User: What is the target?

Advisor: It is ArsR, a DNA-binding transcriptional repressor from Alphaproteobacteria, possibly just one domain of it.

User: Here are the sequences. Where is the site?

Target: MDMKDALSAFGALSQKTRLEVFRLLIRAGDAGMTAGEIGEALDVRQNTMSANLAVLLQSGLVRNEREGRSIRYFADLDGISELLTFLMADCCGGHPELCAQVIETIACGETC

Starting binder: MMTKKEIKRKILKAIKKAQKKLLKKVKEEGNPDYRKIINALIDTTEILLEAVDYLIEKEEKNQ

In silico complex, binder last:
Amino acid sequence: MDMKDALSAFGALSQKTRLEVFRLLIRAGDAGMTAGEIGEALDVRQNTMSANLAVLLQSGLVRNEREGRSIRYFADLDGISELLTFLMADCCGGHPELCAQVIETIACGETC
Amino acid sequence: MMTKKEIKRKILKAIKKAQKKLLKKVKEEGNPDYRKIINALIDTTEILLEAVDYLIEKEEKNQ
Repeated sequence: MDMKDALSAFGALSQKTRLEVFRLLIRAGDAGMTAGEIGEALDVRQNTMSANLAVLLQSGLVRNEREGRSIRYFADLDGISELLTFLMADCCGGHPELCAQVIETIACGETC
Repeated sequence: MMTKKEIKRKILKAIKKAQKKLLKKVKEEGNPDYRKIINALIDTTEILLEAVDYLIEKEEKNQ
């Protein structure tokens, strides 16, 4: 992830509804949510929800899977890990081993 | 070995340092996109820490 990709991700989160969608999907974890479930939880019309989900998908912070005739949305853990890695690279310029340990714990854990 | 509390504290420090660097860049360049990004960083700090909690919990279950 470079600076351009990071700016896109934070741009996607710079709107209240998209921020709330992202929070719901993080909390939903592996279960995910359909656009209908998200819209109902946030009291947001489906055409607005579809536009917001498209921005989040494009940012790499959200992914989806087809579930029959519905689409289920998830927080994209790979995208989140890449964003956190980008943020920590600037922090750990003088101590890369400390940042590597934190990133490994978050993304892979001790088994990696 | 780092504890979960220590891991989250280091991530919070990294987020705050990135926010300061981006704010400095916005002040130096006057780029309107950076202002939106800084506001998003401020608003997303808690949410990113929640994402870290989820990642840590998922890793514990895999052990």

Advisor: It spans helices near both ends of the target chain and neighboring loops. The structures and every shift in binding described here are computed, with no experimental confirmation.

User: What does Ile37 to Leu do in the binder's second helix?

Advisor: By the model, this variant is about as likely to bind as the starting binder, which remains the parent sequence. Neither settles into a reliable pose, so there are no contacts to compare.

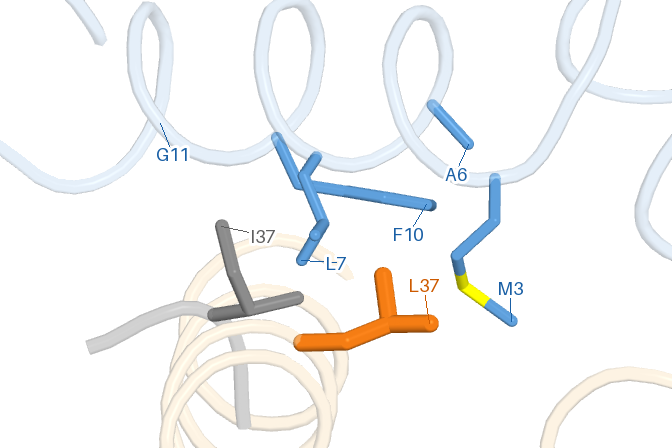
Ile37 to Leu near target Leu7, Phe10 and Gly11, with the old side chain gray, the new orange and target residues blue. The close-ups each come from a single predicted structure, whose polar contacts are dashed; the text follows the consensus of the predictions, so the two can differ.

User: And Ala14 to Lys, in the first helix?

Advisor: The model finds binding less likely, so Ala stays. Lys adds length and charge, but without a dependable pose the cause is unclear.

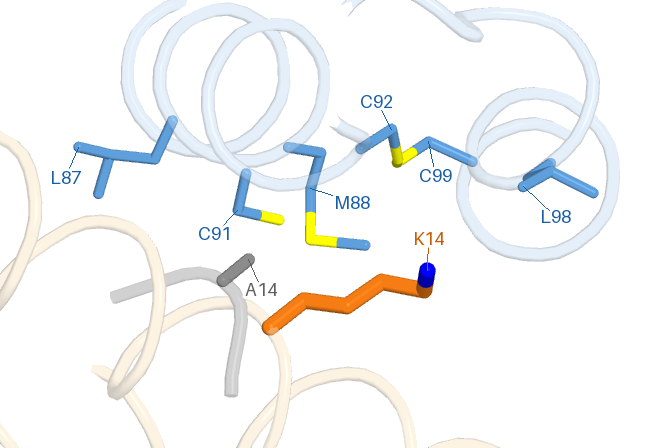
Ala14 to Lys near target Leu87, Met88 and Cys91.

User: What about Met2 to Lys, Glu50 to Ile and Leu55 to Met together?

Advisor: Predicted binding is essentially unchanged, and none is kept. The placement is still uncertain, and opposing effects could be hidden.

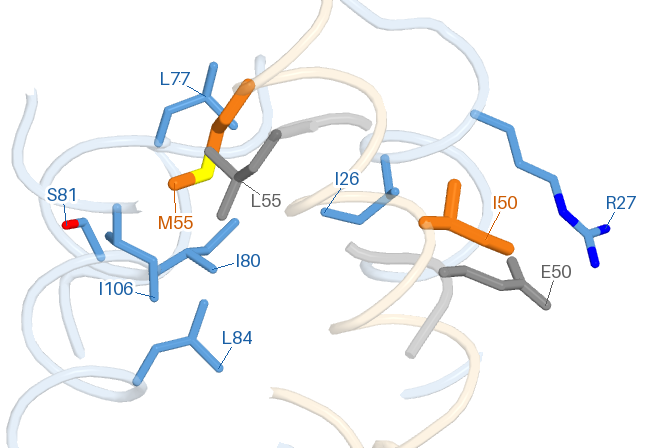
Glu50 to Ile and Leu55 to Met near target Arg27, Leu77 and Ile106.

User: Leu41 to Ile, in the second helix?

Advisor: This variant is more likely to bind, by the model, and becomes the parent sequence. A credible pose emerges, with Ile41 against target Phe10. Branching closer to the backbone may fit that ring better.

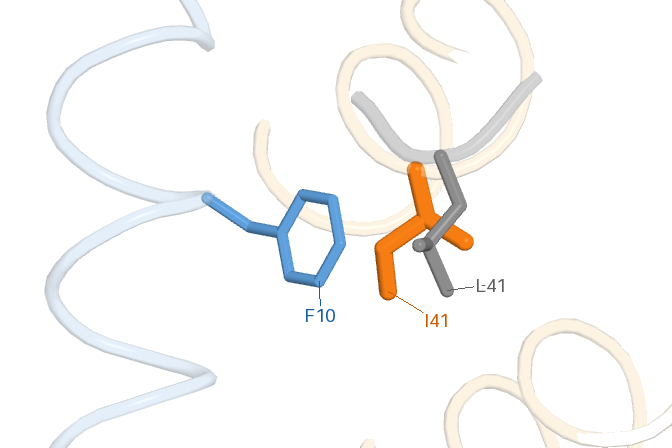
Leu41 to Ile beside target Phe10.

User: Leu55 to Phe, further along that helix?

Advisor: Binding becomes less likely in the model, so Leu stays. It rests against target Leu77, whereas the Phe variant has no clear placement. The rigid ring may fit poorly there.

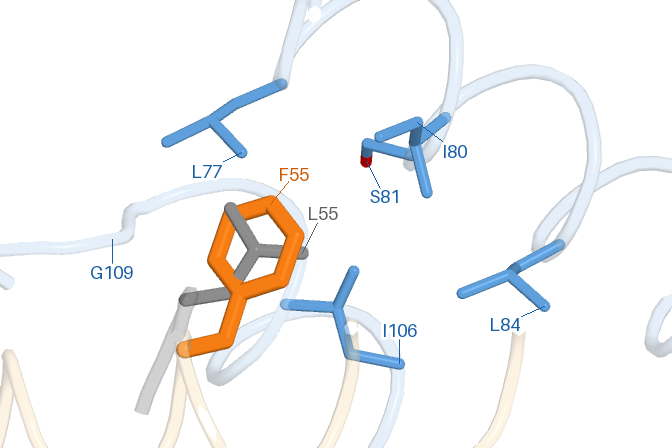
Leu55 to Phe near target Leu77, Ile80 and Ile106.

User: How about Ala51 to Val, Lys58 to Leu and Asn62 to Asp?

Advisor: The model rates this variant far less likely to bind, and it is dropped. In the parent sequence, Ala51 touches target Ile80, Lys58 forms salt bridges with target Asp30 and Glu110, and Asn62 has no lasting contact. The variant's pose is unreliable. Removing a positive charge and adding a negative one near those acids could hurt, but no mutation is isolated.

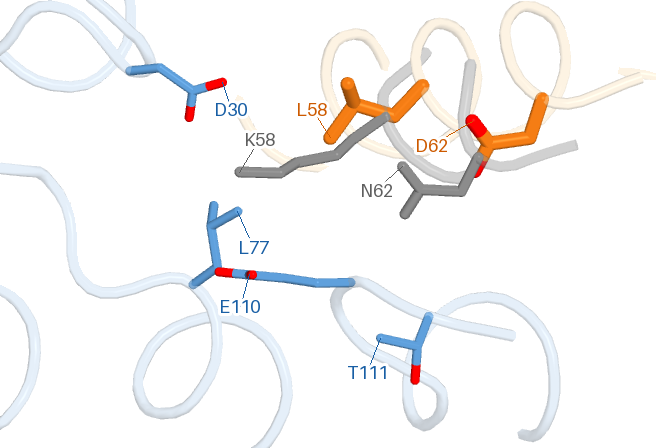
Lys58 to Leu and Asn62 to Asp, overlaid on the parent's pose near target Asp30 and Glu110.

User: Ala18 to Gly, in the first helix?

Advisor: By the model, binding is more likely, and Gly is carried forward. Ala lies against target Leu87, which Gly only grazes. Binder Gln19 now meets Leu87, while binder Leu22 and Ile37 reach target Leu7 and Gly11. Gly usually destabilizes helices, but losing the methyl group may let this one settle closer.

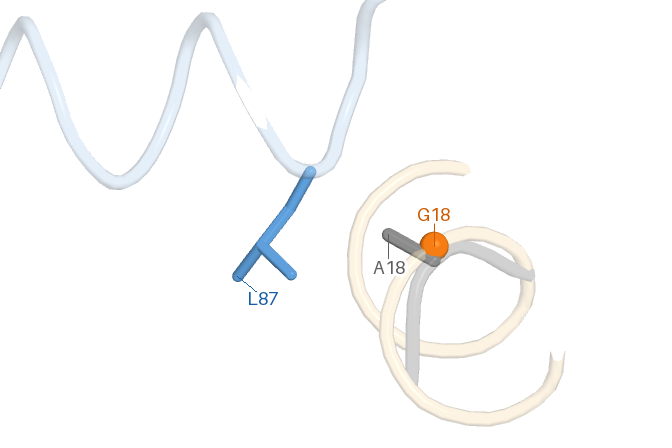
Ala18 to Gly beside target Leu87.

User: Ala14 to Ile, Leu48 to Arg and Leu55 to Ala?

Advisor: Together they make binding far less likely in the model, and all are discarded. The original residues contact target Met88, Phe10 with Leu84, and Leu77, respectively, and the variant has no trustworthy pose. Burying Arg among nonpolar side chains is a plausible cause, though the other mutations may contribute.

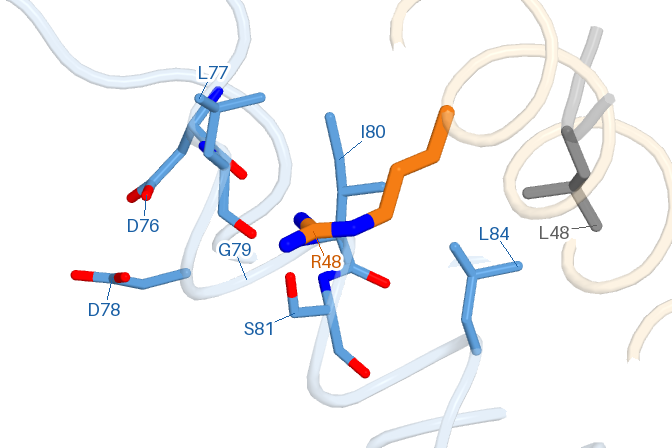
Leu48 to Arg, overlaid on the parent's pose near target Ile80 and Leu84.

User: Lys58 to Arg by itself?

Advisor: The predicted chance of binding holds about level, so Lys stays. Both residues pair with target Asp30 and lean on target Leu77, suggesting that either long, positive side chain serves.

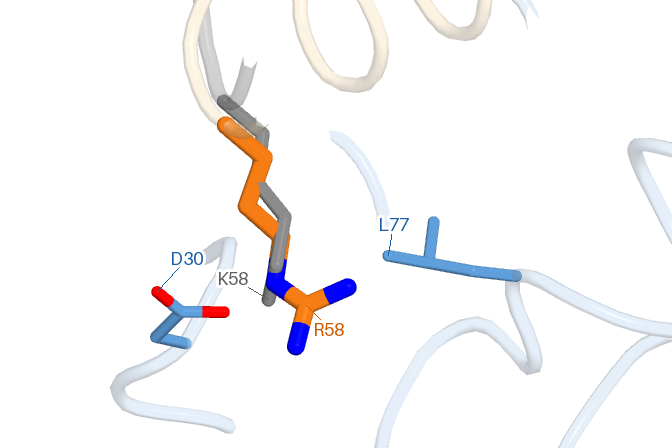
Lys58 to Arg beside target Asp30 and Leu77.

User: Ala40 to Ile, Ile47 to Asn and Glu59 to Tyr?

Advisor: This variant is far less likely to bind, by the model, and is set aside. Ala40 sits against target Phe10 and Ser14, Ile47 against target Leu19, Phe22 and Arg23, and Glu59 has no consistent partner. The pose becomes uncertain after mutation. Crowding at 40 or lost nonpolar packing at 47 could be responsible.

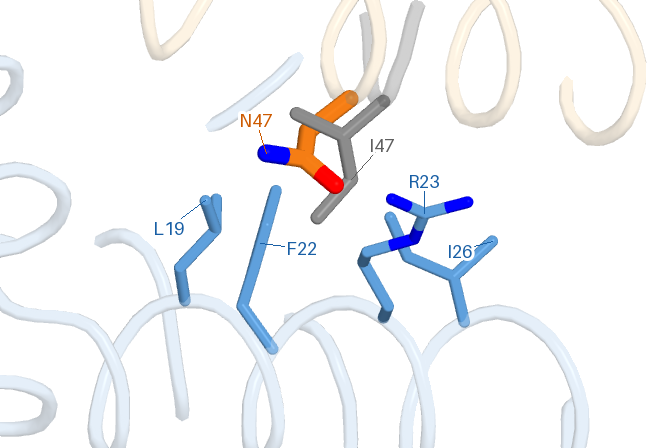
Ile47 to Asn near target Leu19, Phe22 and Arg23.

User: Tyr54 to Val, in the second helix?

Advisor: The model sees it as about equally likely to bind, and Tyr remains. Tyr touches target Gly29 and Leu77 and hydrogen-bonds to target Asp30, while Val keeps only Leu77. Binder Lys58 also loses its Asp30 salt bridge, and Thr44 leaves target Phe10. The contacts do not explain why this costs so little.

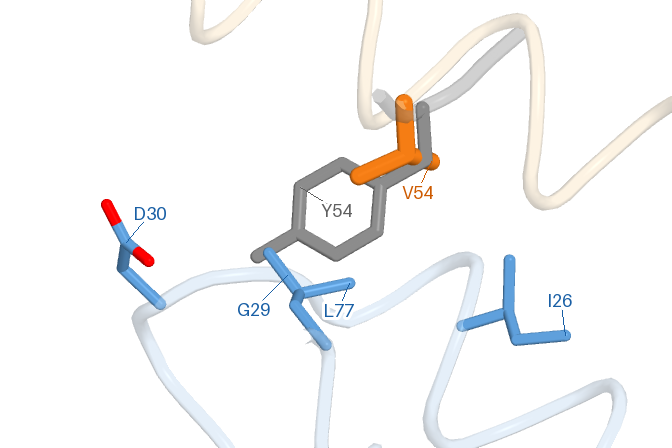
Tyr54 to Val near target Gly29, Asp30 and Leu77.

User: Leu55 to Lys?

Advisor: Binding is far less likely by the model, so Leu is retained. Lys gives up target Leu77 to lie against target Ile106 and hydrogen-bond to its backbone. Binder Tyr34, Ile37 and Leu48 lose contacts with target Leu7, Gly11 and Phe10. A charge in this nonpolar patch may shift the whole binder.

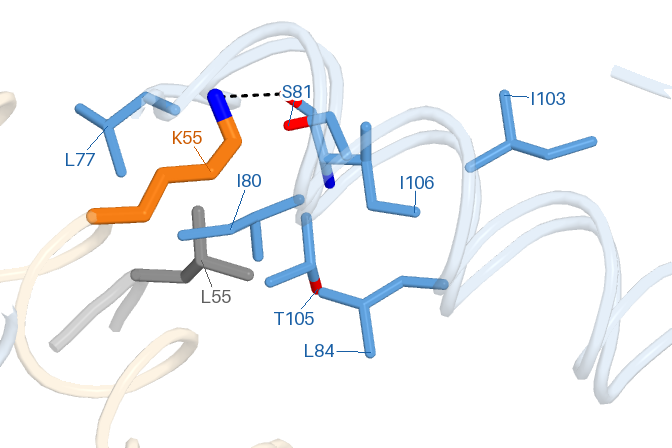
Leu55 to Lys near target Leu77 and Ile106.

User: Ile11 to Ala, Lys21 to Arg and Glu59 to Ala?

Advisor: The model makes this variant more likely to bind, and all three enter the parent sequence. Ala11 only brushes target Met88, where Ile made firm contact. Arg21 keeps the salt bridge to target Asp90, and Ala59 skims target Thr105 and Gly109. Binder Met2 gains target Gln101, while contacts from Gln19, Tyr34 and Ile37 fade. Smaller side chains may let the binder reseat, but credit cannot be divided.

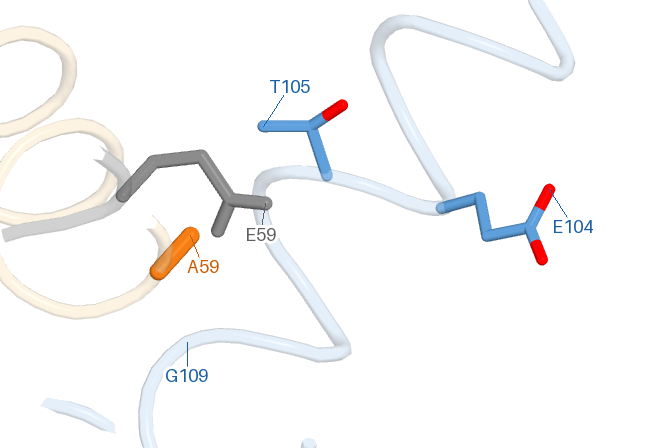
Glu59 to Ala near target Thr105 and Gly109.

User: Lys10 to Ile, Val26 to Leu and Lys58 to Arg?

Advisor: These are more likely to bind as a set, by the model, and are kept. Ile10 adds target Leu98 to the Val102 contact Lys had, plausibly suiting that nonpolar pair. Leu26 stays on target Leu7. Arg58 keeps target Asp30, adds a salt bridge to Glu110 and hydrogen-bonds to the Gly109 backbone, while binder Arg21 loses packing against target Asp90. Arg58 alone was neutral earlier, so the gain may depend on other mutations.

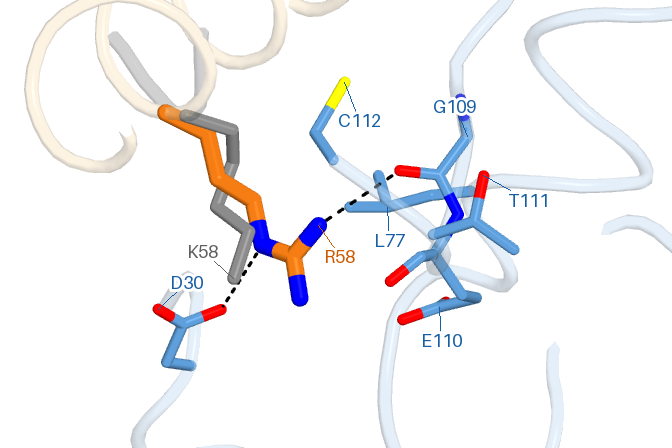
Lys58 to Arg near target Asp30, Gly109 and Glu110.

User: Gln19 to Tyr, Leu26 to Phe and Ala51 to Val?

Advisor: The variant is far less likely to bind in the model and is not kept. Tyr19 reaches target Phe10 and Leu87, where Gln only grazed Leu87. Phe26 holds target Leu7, and Val51 presses on target Ile26, which Ala only brushed. However, binder Leu48 and Val52 lose target Phe10 and Leu84, and Tyr54 loses a hydrogen bond to target Asp30. The combined bulk may pry the second helix away.

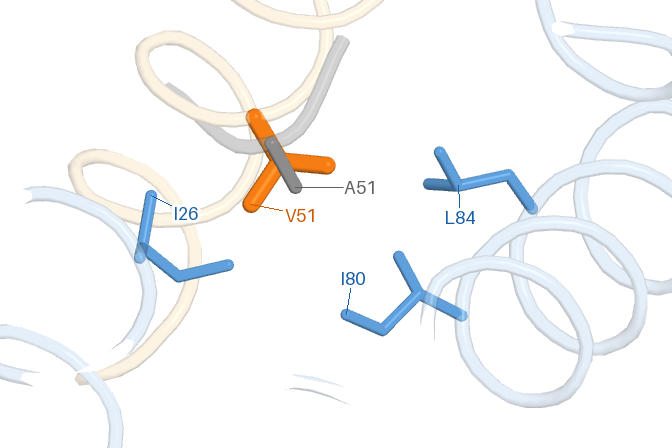
Ala51 to Val near target Ile26, Ile80 and Leu84.

User: Gly18 to Lys?

Advisor: By the model, this makes binding less likely, so Gly stays. Where Gly just grazes target Leu87, Lys contacts it and Phe86 and forms a salt bridge with Asp90. Yet binder Ile15 moves from target Leu84 to Leu87, and binder Leu22 and Leu48 lose target Phe10. Since Gly also beats Ala, a side chain here probably obstructs closer packing.

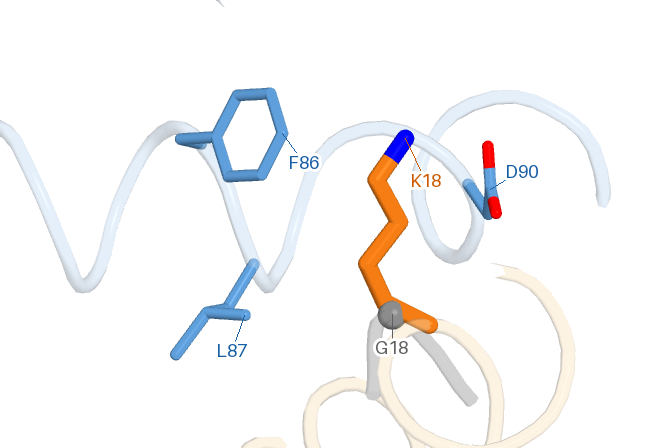
Gly18 to Lys near target Phe86, Leu87 and Asp90.

User: Which design is best overall?

Advisor: The one carrying Ile10, Ala11, Gly18, Arg21, Leu26, Ile41, Arg58 and Ala59. By the model, it is far more likely to bind than the starting binder and has a well-defined interface.

Final binder: MMTKKEIKRIALKAIKKGQKRLLKKLKEEGNPDYRKIINAIIDTTEILLEAVDYLIERAEKNQ

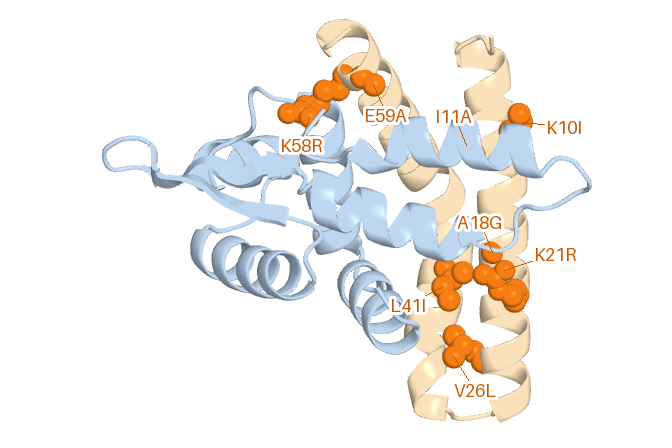
The whole final complex, with the target pale blue, the binder pale orange and side chains differing from the start as orange spheres.

User: What does this target want from a binder?

Advisor: The predictions favor two helices with a closely fitted nonpolar face. Binder Leu22, Ala40, Ile41 and Leu48 gather around target Phe10, Ile47 meets target Leu19 and Phe22, and Ile15 and Val52 cover target Leu84. Binder Leu55 lies on target Leu77 and Ile106, and Ile10 on target Leu98 and Val102.

At the edges, the modelled interface pairs Lys or Arg at binder position 58 with target Asp30 and Glu110, and binder Glu50 with target Arg23 and Arg27. Tyr54's hydrogen bonds appear dispensable.

The predictions also favor Gly at binder position 18 and disfavor Lys at 14, 18 or 55 and Phe at 55. Keeping 40 and 51 small and 47 and 48 nonpolar looks prudent, though that rests on combined mutations.